# Reshaping a nanobody against an Actinomycetes thioesterase

The surface covered by our nanobody was a patch of strands and loops on a thioesterase from Actinomycetes. The strands offered mostly hydrophobic side chains, with arginines nearby, while the loops included the amino terminus and a stretch rich in serine and proline. All structures and binding effects here were computed, and none was tested by experiment.

The target sequence: MRLDEVDVGPIPADHIDGNGHLSVRFIVEIAAHGAHEVLVACGLTDARRASTHQGVFTAEHHLVYLSEMRVDSDLGVYVRILDRSSRAVILLAFVVDRTRRRVTTVLRTVVVSVDLTTRRARPFAPEVAREIDRVMRRHESLSWSPPFPRWGRLSGSRRRRWRRRIAGGLL

The starting nanobody: QVQLQESGGGLVQPGGSLRLSCAASGSIDDLTILGWYRQAPGKQREPVAISISEGYLDYAEPVKGRFTISRDNAQNKVYLQMNSLKPEDTAVYYCWLYNLLTGRQSWGQGTQVTVSS

Predicted starting complex, target first:
């Protein structure tokens, strides 16, 4: 069973660095976009944001760059939902160069559900939570588990910390 | 389906070393996540080490600094070098792989490691 795949859009010309490679900024952007698109598929849509004021706030990124990406690469983003609490979700995104058959970047991200009017953490809407759980259960059928907590499971202390955080920019 | 076969387990005294090997029946490439897991009697299987490409290696806290995962994609093998072994490392050790593009995964049959005086 494959992880959720997200298409990479057109590469903006201003994302080419001086070596003719994709800039680090663009690499972060496509990895984070892939994670976000999986959450959109779970119901965290623009329409929901507009009607219910439920938004998201990125609380943590952990990135490892494994190889360079070139403009001519066929890129894909492969996403796994690792865990959630009532108010936060951990995702793992792999940026893959399908042309060169390499994993170029691994992103671990923690995303907090926020109320955009109060600017405080809030529970995911029940229908969103159900879809996150459905996707997460599908991913767990891989019989695969990360080897340590920084990949892994949200704790009670992480839930309390997310309650105090304010919504900010997303990469 | 890729088949995995572990070898190199055995009985060793505390402070000793072992090198586990895992042979894969099919190709291993940089899109293949490789790992070692272990299961002690009466406990759940737990992750030990993972390799994402040659450049990203990660370890469970109890084994950091003592164990080293490595891979040889050309020979379709993955290894676990285990140094400074302790009685709590006693377990069946399993090799595992997952390919990001195909979604295929496999488990080995396991190899027993016993650390005992």
């Amino acid at each position: 069973m494959r992880l959720d795949e997200v298409d990479v859009g057109p590469i903006p010309a201003d994302h080419i660095d001086g070596n003719g490679h994709l800039s680090v900024r663009f690499i972060v952007e496509i990895a984070a976009h892939g994670a976000h698109e999986v959450l959109v598929a779970c119901g965290l849509t623009d329409a929901r944001r507009a009607s219910t004021h439920q938004g998201v706030f990125t609380a943590e990124h952990h990135l490892v760059y494994l190889s360079e990406m070139r403009v001519d690469s066929d890129l894909g983003v492969y996403v796994r939902i690792l865990d959630r609490s009532s108010r936060a979700v951990i995702l793992l995104a792999f940026v893959v160069d399908r042309t060169r058959r390499r994993v170029t970047t691994v992103l671990r991200t923690v995303v907090v559900s926020v109320d955009l009017t109060t600017r405080r953490a809030r529970p995911f809407a029940p229908e969103v939570a159900r879809e996150i759980d459905r996707v997460m259960r599908r991913h767990e059928s891989l019989s695969w588990s990360p080897p340590f907590p920084r990949w892994g499971r949200l704790s009670g202390s992480r839930r309390r910390r997310w309650r105090r955080r304010i919504a900010g920019g997303l990469l | 389906q890729v088949q995995l076969q572990e070898s190199g387990g055995g009985l060793v005294q505390p402070g000793g070393s072992l090198r586990l090997s895992c042979a894969a029946s099919g190709s291993i490439d940089d899109l293949t996540i490789l790992g070692w897991y272990r299961q002690a009697p009466g406990k759940q299987r737990e992750p030990v080490a993972i390799s994402i490409s040659e450049g990203y290696l990660d370890y469970a806290e109890p084994v950091k600094g003592r164990f080293t995962i490595s891979r040889d994609n050309a020979q379709n093998k993955v290894y676990l070098q285990m140094n400074s072994l302790k009685p709590e490392d006693t377990a069946v050790y399993y090799c595992w792989l997952y390919n990001l593009l195909t979604g295929r995964q496999s488990w080995g049959q396991g190899t027993q490691v016993t650390v005992s005086s």

In each round, a script made substitutions in the best design so far, which we will call the parent, and the variant was compared with it.

## Round 1: W96F+Y98F

We began in CDR3, where two aromatic residues became phenylalanine. Binder W96 had rested on target W144, while binder Y98 had touched target L3 and L142 and hydrogen-bonded to the backbone of M1 and L3.

The pair was predicted to be neutral, and the parent stayed. Both new rings reached target W144, and that packing may have offset the loss of the tyrosine's hydrogen bonds.

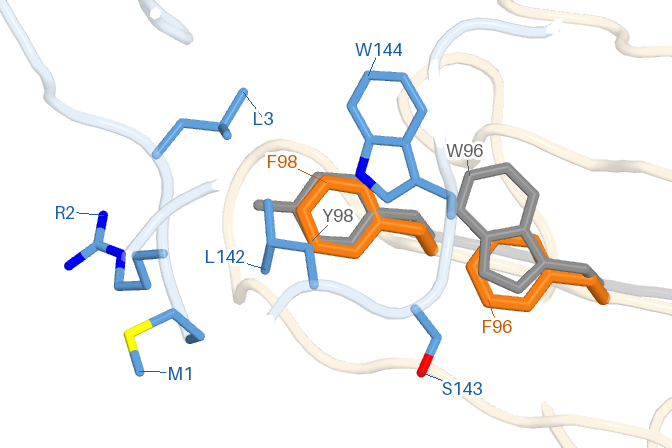
W96F+Y98F near target M1, L3, L142 and W144, with old side chains gray, new ones orange and target residues blue. The close-ups each come from a single predicted structure, whose polar contacts are dashed; the text goes by what most predictions agree on, which may be fewer bonds.

## Round 2: D29S+G55F

In CDR1, binder D29 had formed a salt bridge with target R101. In CDR2, G55 had only grazed target L66.

This variant ranked worse. Serine kept little contact with R101, and phenylalanine found no real packing on L66. The lost salt bridge was a plausible cause, although replacing a flexible glycine may also have mattered.

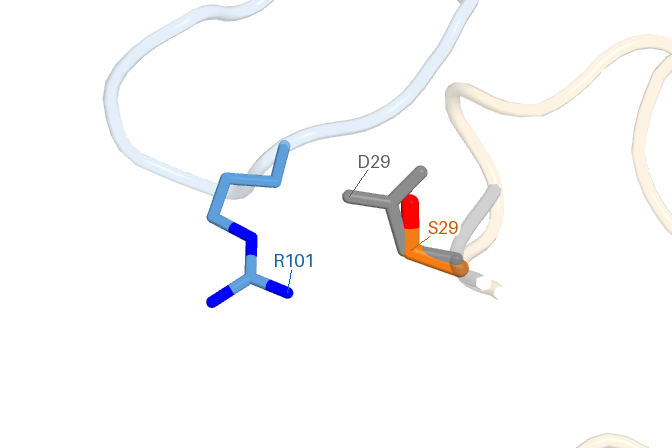
D29S beside target R101.

## Round 3: L31Q+Y98M

Next came L31 in CDR1, which had lain against target V96, R101 and R102, together with Y98, the CDR3 link to the target's amino terminus.

Predicted binding was far weaker, and the nanobody could not be placed reliably, so we had no new contacts to inspect. A polar amide may have suited the leucine's site poorly, or the aromatic ring may have been missed.

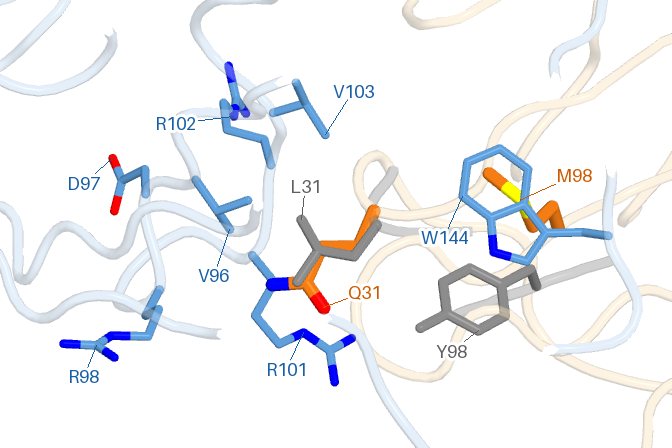
L31Q+Y98M with target V96, R101, R102 and W144.

## Round 4: Y56L+L101F

Binder Y56, in CDR2, had covered target V64, L66, V106 and W151, with a hydrogen bond to the last. Binder L101, in CDR3, had leaned on target R98 and bonded through its backbone to R2.

The modelled interface deteriorated. The new leucine exchanged target W151 for F148, while phenylalanine kept the backbone bond but lost R98. Either loss could have contributed.

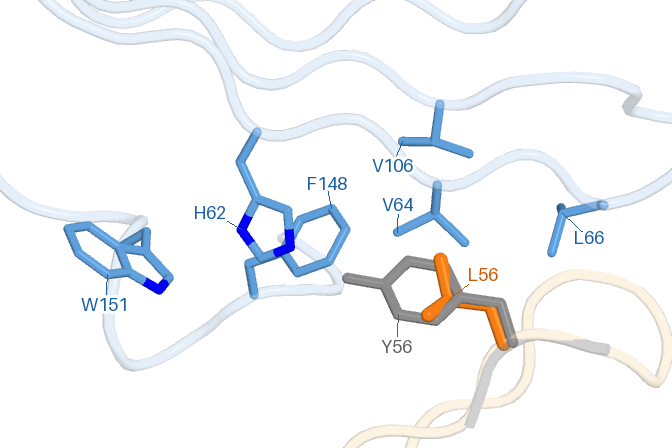
Y56L among target V64, L66, V106, F148 and W151.

## Round 5: L31R+G103K

These substitutions added positive charge to CDR1 and CDR3. Binder L31 had contacted target V96, R101 and R102, and binder G103 had shared a backbone hydrogen bond with target M1.

The variant ranked far worse, with no dependable binding arrangement. An arginine among the target's arginines suggested repulsion, but lysine might equally have crowded the glycine's site.

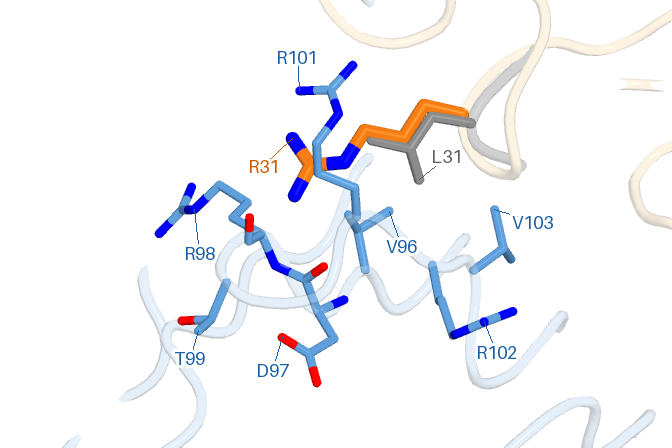
L31R, overlaid on the parent's pose, near target V96, R98, R101 and R102.

## Round 6: L31I+Q105E

Here the same CDR1 leucine, against target V96, R101 and R102, became its isomer. In CDR3, Q105 had touched target L142 and hydrogen-bonded to its backbone.

The pair was predicted to improve binding, and this design became the parent. Isoleucine kept the arginines but left V96, and glutamate bonded to the backbone of target S143. Binder D30 gained packing on target R102 and a backbone bond with V103, although contacts with target P147 and W151 were lost elsewhere. A better-seated CDR1 was one possible explanation, but neither substitution was tested alone.

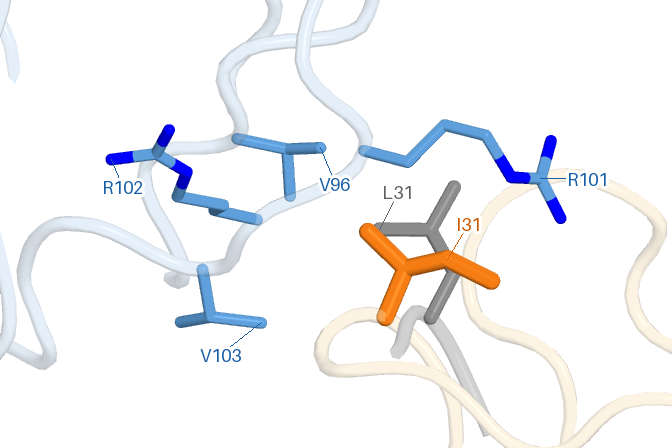
L31I beside target V96, R101, R102 and V103.

## Round 7: Y56Q+L100V

In the new parent, Y56 of CDR2 lay on target V64 and L66, and L100 of CDR3 met target F94.

Predicted binding was weaker. Glutamine kept the tyrosine's partners and valine even added target Y78, but binder I52 lost target V103. The contacts explained little, though the smaller side chains may have packed less fully.

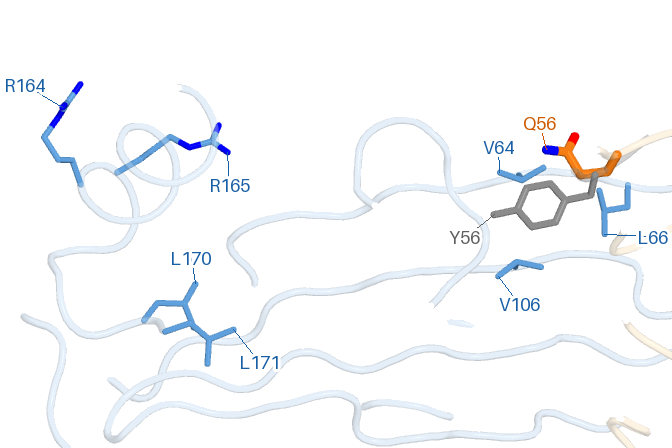
Y56Q with target V64, L66 and V106.

## Round 8: I33L+D58E

Both substitutions were conservative. In CDR1, I33 had touched target F94, and in CDR2, D58 had hydrogen-bonded to the backbone of target F148.

The ranking hardly moved, so neither was kept. Leucine added target W144, while glutamate lay against target P147 and F148 without the hydrogen bond. Gains and losses perhaps cancelled.

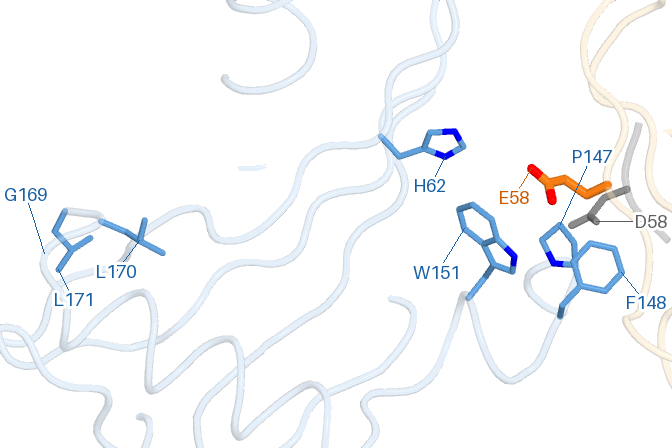
D58E near target P147, F148 and W151.

## Round 9: D58Y+L101M

Now that CDR2 aspartate, bonded to target F148, became aromatic. In CDR3, methionine replaced L101, which had contacted target Y78 and R98 and made a backbone bond to R2.

The modelled interface improved, and both substitutions were carried forward. The nanobody shifted, bringing its Y58 and framework P47 onto target W144, while framework Y37 hydrogen-bonded to W144 and the backbone of target S141. Methionine added target V96 but lost the R2 bond. Gathering around the tryptophan may have outweighed contacts lost at target F94 and V103, though we could not assign the shift to either substitution.

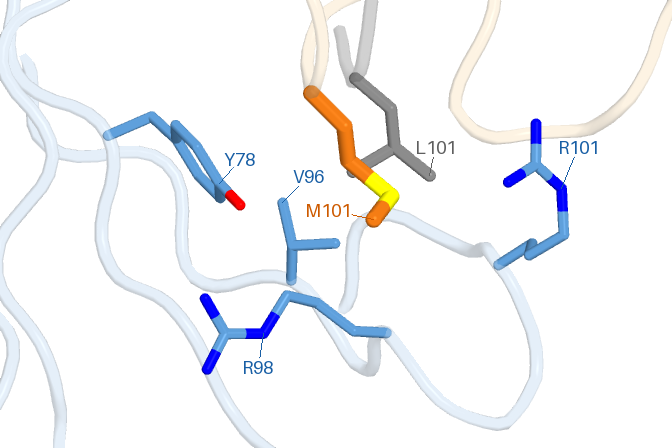
L101M among target Y78, V96, R98 and R101.

## Round 10: Y56V+N99D

After that shift, Y56 of CDR2 spanned target V64, L66, V106, P146 and P147, bonding to the P147 backbone. In CDR3, N99 only brushed target R101.

The outcome was predicted to be neutral, leaving the parent in place. Valine retained just V64 and L66, but aspartate formed a salt bridge with R101, and binder I33 and I52 reached target F94. These gains may have paid for the missing ring.

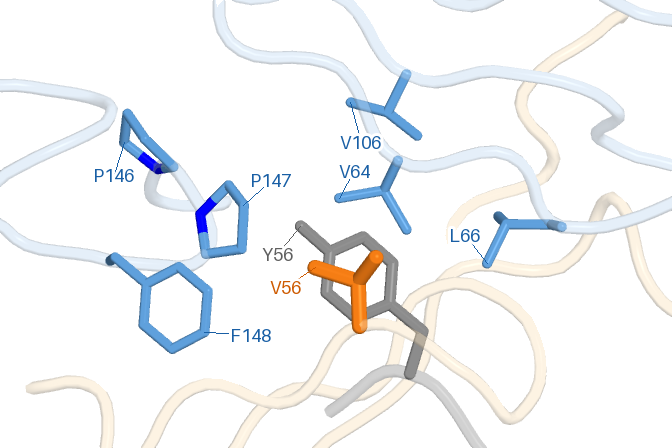
Y56V with target V64, L66, V106, P146 and P147.

## Round 11: E54L+G103M

Binder E54, in CDR2, had no lasting partner on the target. Binder G103, in CDR3, had paired backbone to backbone with target M1.

These substitutions were predicted to impair binding. Leucine found no partner either. Methionine reached target D4 and R80, but both it and binder Y98 lacked the parent's bonds to M1. A side chain here probably disturbed the close approach to the amino terminus.

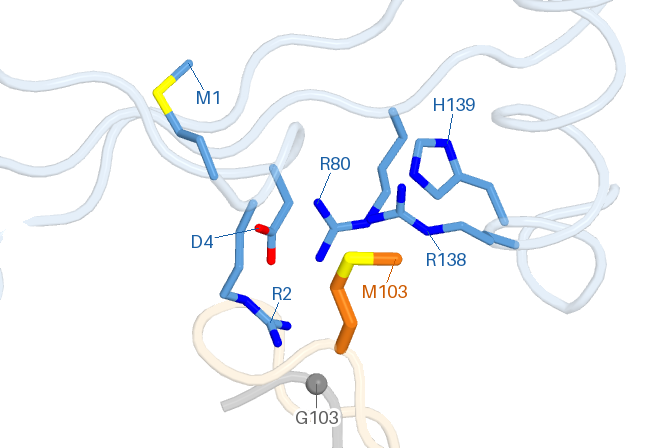
G103M near target M1, R2, D4 and R80.

## Round 12: Y58E+L100I

In CDR2, Y58 had rested on target W144. In CDR3, L100 had occupied a hydrophobic patch formed by target L3, Y78, F94 and V96.

The variant ranked about level and was not adopted. The nanobody moved, glutamate merely skimmed target F148, and the framework lost its hold on W144. Isoleucine kept Y78 and F94. New contacts from binder I33 and I52 to F94 may have compensated.

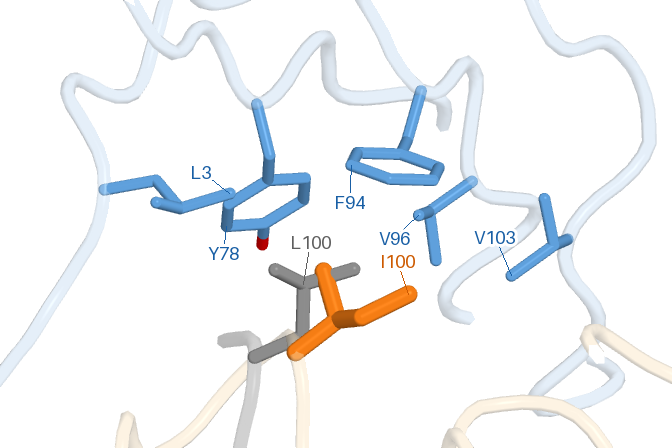
L100I among target L3, Y78, F94 and V96.

## Round 13: I50Y+Y56K

Both positions lay in CDR2. Binder I50 had touched target W144, and binder Y56 had stretched from target V64, L66 and V106 to P146 and P147.

Predicted binding was weaker. In a shifted arrangement, the new tyrosine took over the prolines and bonded to the backbone of target S145, while lysine kept V64 and L66. Binder E61 gained a salt bridge to target R150, but binder positions 37, 47 and 50 all lost contacts with W144, which may have been the greater cost.

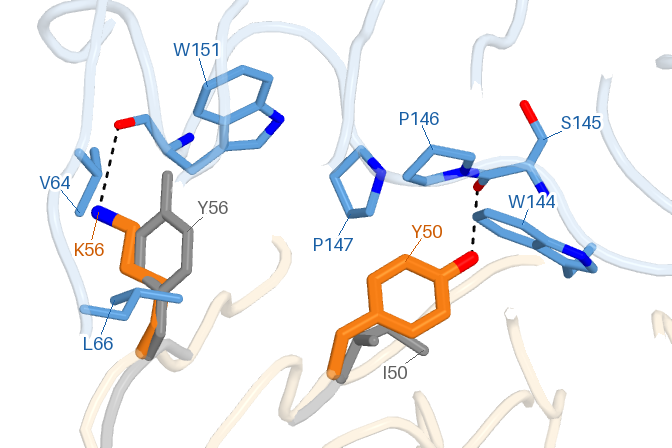
I50Y+Y56K, with the parent overlaid on the new pose, near target V64, L66, W144, P146 and P147.

## Round 14: L57V+Y98R

Binder L57, in CDR2, had made only glancing contact with target P147. In CDR3, Y98 had bonded to the backbone of target M1 and leaned on L142.

This pair ranked worse. Valine remained peripheral, and arginine preserved the tyrosine's contacts while adding packing on M1. The contacts therefore did not explain the result, though confining a flexible, charged side chain can be costly.

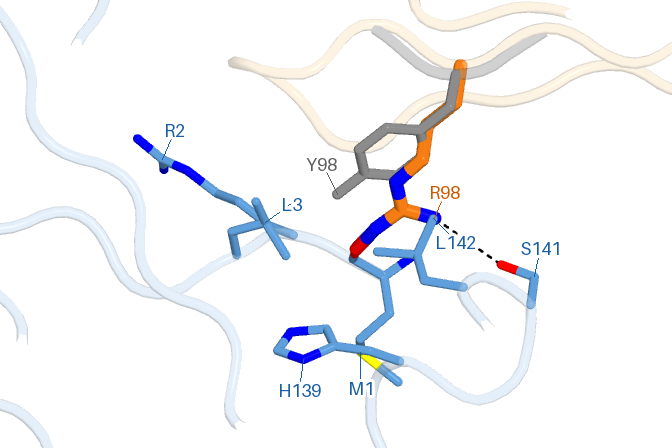
Y98R beside target M1, L3 and L142.

## Round 15: I31D+I33Y

We returned to CDR1. Binder I31 had lain along target R101 and R102, with a backbone bond to R101, and binder I33 had touched target W144.

The combination was predicted to be strongly deleterious, and no trustworthy placement emerged. Aspartate beside arginines might have looked attractive, but isoleucine had probably been using their nonpolar stems. Burying the tyrosine's hydroxyl was another possible penalty.

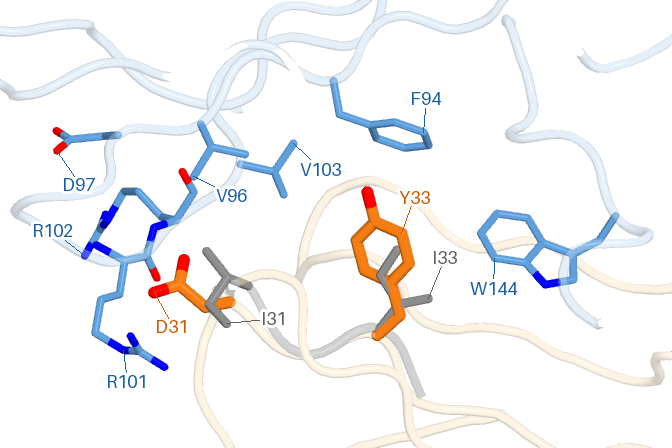
I31D+I33Y, overlaid on the parent's pose, near target F94, R101, R102 and W144.

## Round 16: I33F+L100I

This time phenylalanine replaced the CDR1 isoleucine on target W144. In CDR3, isoleucine replaced L100, which had contacted target L3, Y78, F94 and V96.

Predicted binding was stronger, giving us a new parent. Phenylalanine bridged target F94, L142 and W144, isoleucine kept all the leucine's partners, and binder W96 gained target S141. Since L100I had also appeared in a neutral pair, the ring filling space between strand and loop seemed the likelier contributor, although it was never isolated.

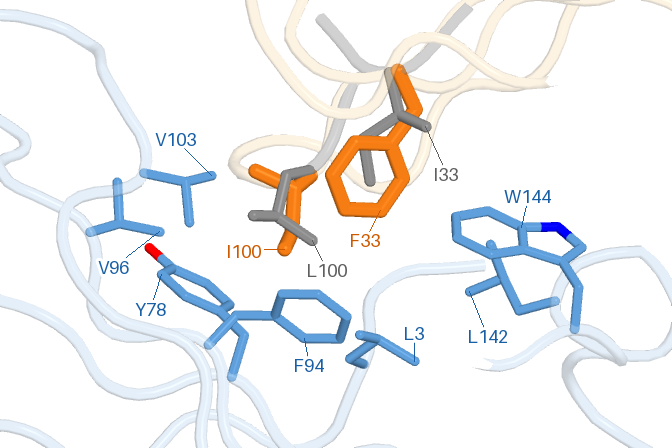
I33F+L100I among target L3, Y78, F94, V96, L142 and W144.

## Round 17: L57T+N99D

Both binder residues sat at the margins, with L57 of CDR2 just reaching target P147 and N99 of CDR3 just reaching target R101.

Predicted binding was essentially unchanged, and the parent was retained. Threonine stayed marginal, aspartate again formed a salt bridge with R101, and binder M101 lost target V96. The bridge may have only repaid that loss and the cost of shedding water.

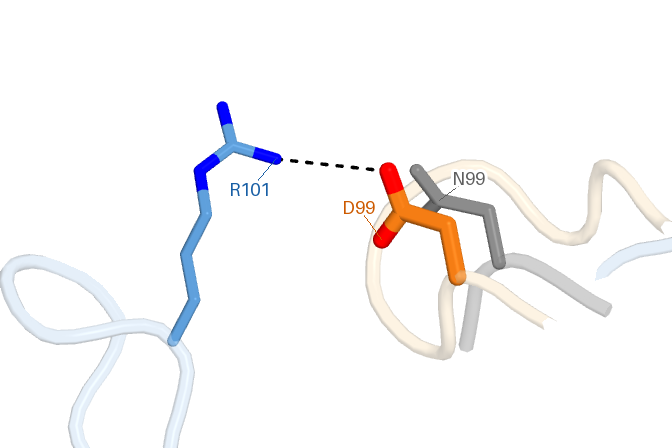
N99D beside target R101.

## The design with L31I+I33F+D58Y+L100I+L101M+Q105E

The best design came from round 16 and also carried the substitutions of rounds 6 and 9. It ranked far better than the starting nanobody, and its interface was predicted with confidence.

Its sequence: QVQLQESGGGLVQPGGSLRLSCAASGSIDDITFLGWYRQAPGKQREPVAISISEGYLYYAEPVKGRFTISRDNAQNKVYLQMNSLKPEDTAVYYCWLYNIMTGRESWGQGTQVTVSS

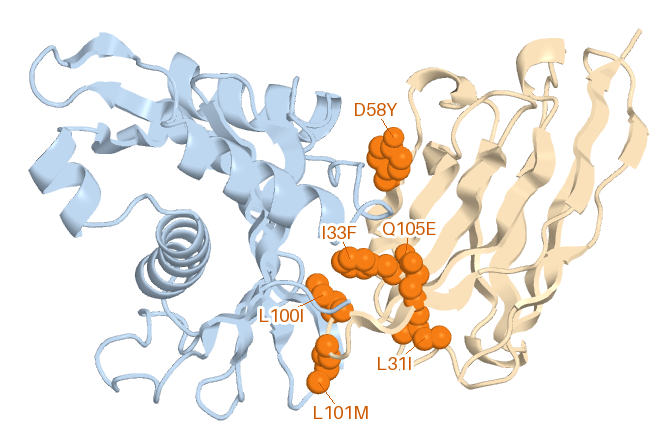
The whole final complex, with the target pale blue, the binder pale orange and side chains that differ from the start as orange spheres.

So what did this target want from a binder? The predictions favored a hydrophobic, largely aromatic collar around target W144, built from binder F33, P47, I50, I52, Y58 and W96, with a hydrogen bond from Y37. Beside it, they favored nonpolar side chains at binder positions 100 and 101, covering target L3, Y78, F94, V96 and R98. At the target's amino terminus, they favored glycine at binder position 103 and an aromatic ring at 98, while binder E105 supplied a hydrogen bond to target S141.

Binder position 31 fared best with a branched hydrophobic side chain, and every variant with a polar or charged residue there ranked far worse. Tyrosine at binder position 56 linked target V64 and L66 to the prolines, although valine was tolerated in one pair.

The predictions argued against bulk at binder positions 50 and 103, against giving up the ring at 98, and against counting on an added salt bridge to improve binding. Because every substitution came with a partner, each of these preferences remained an inference.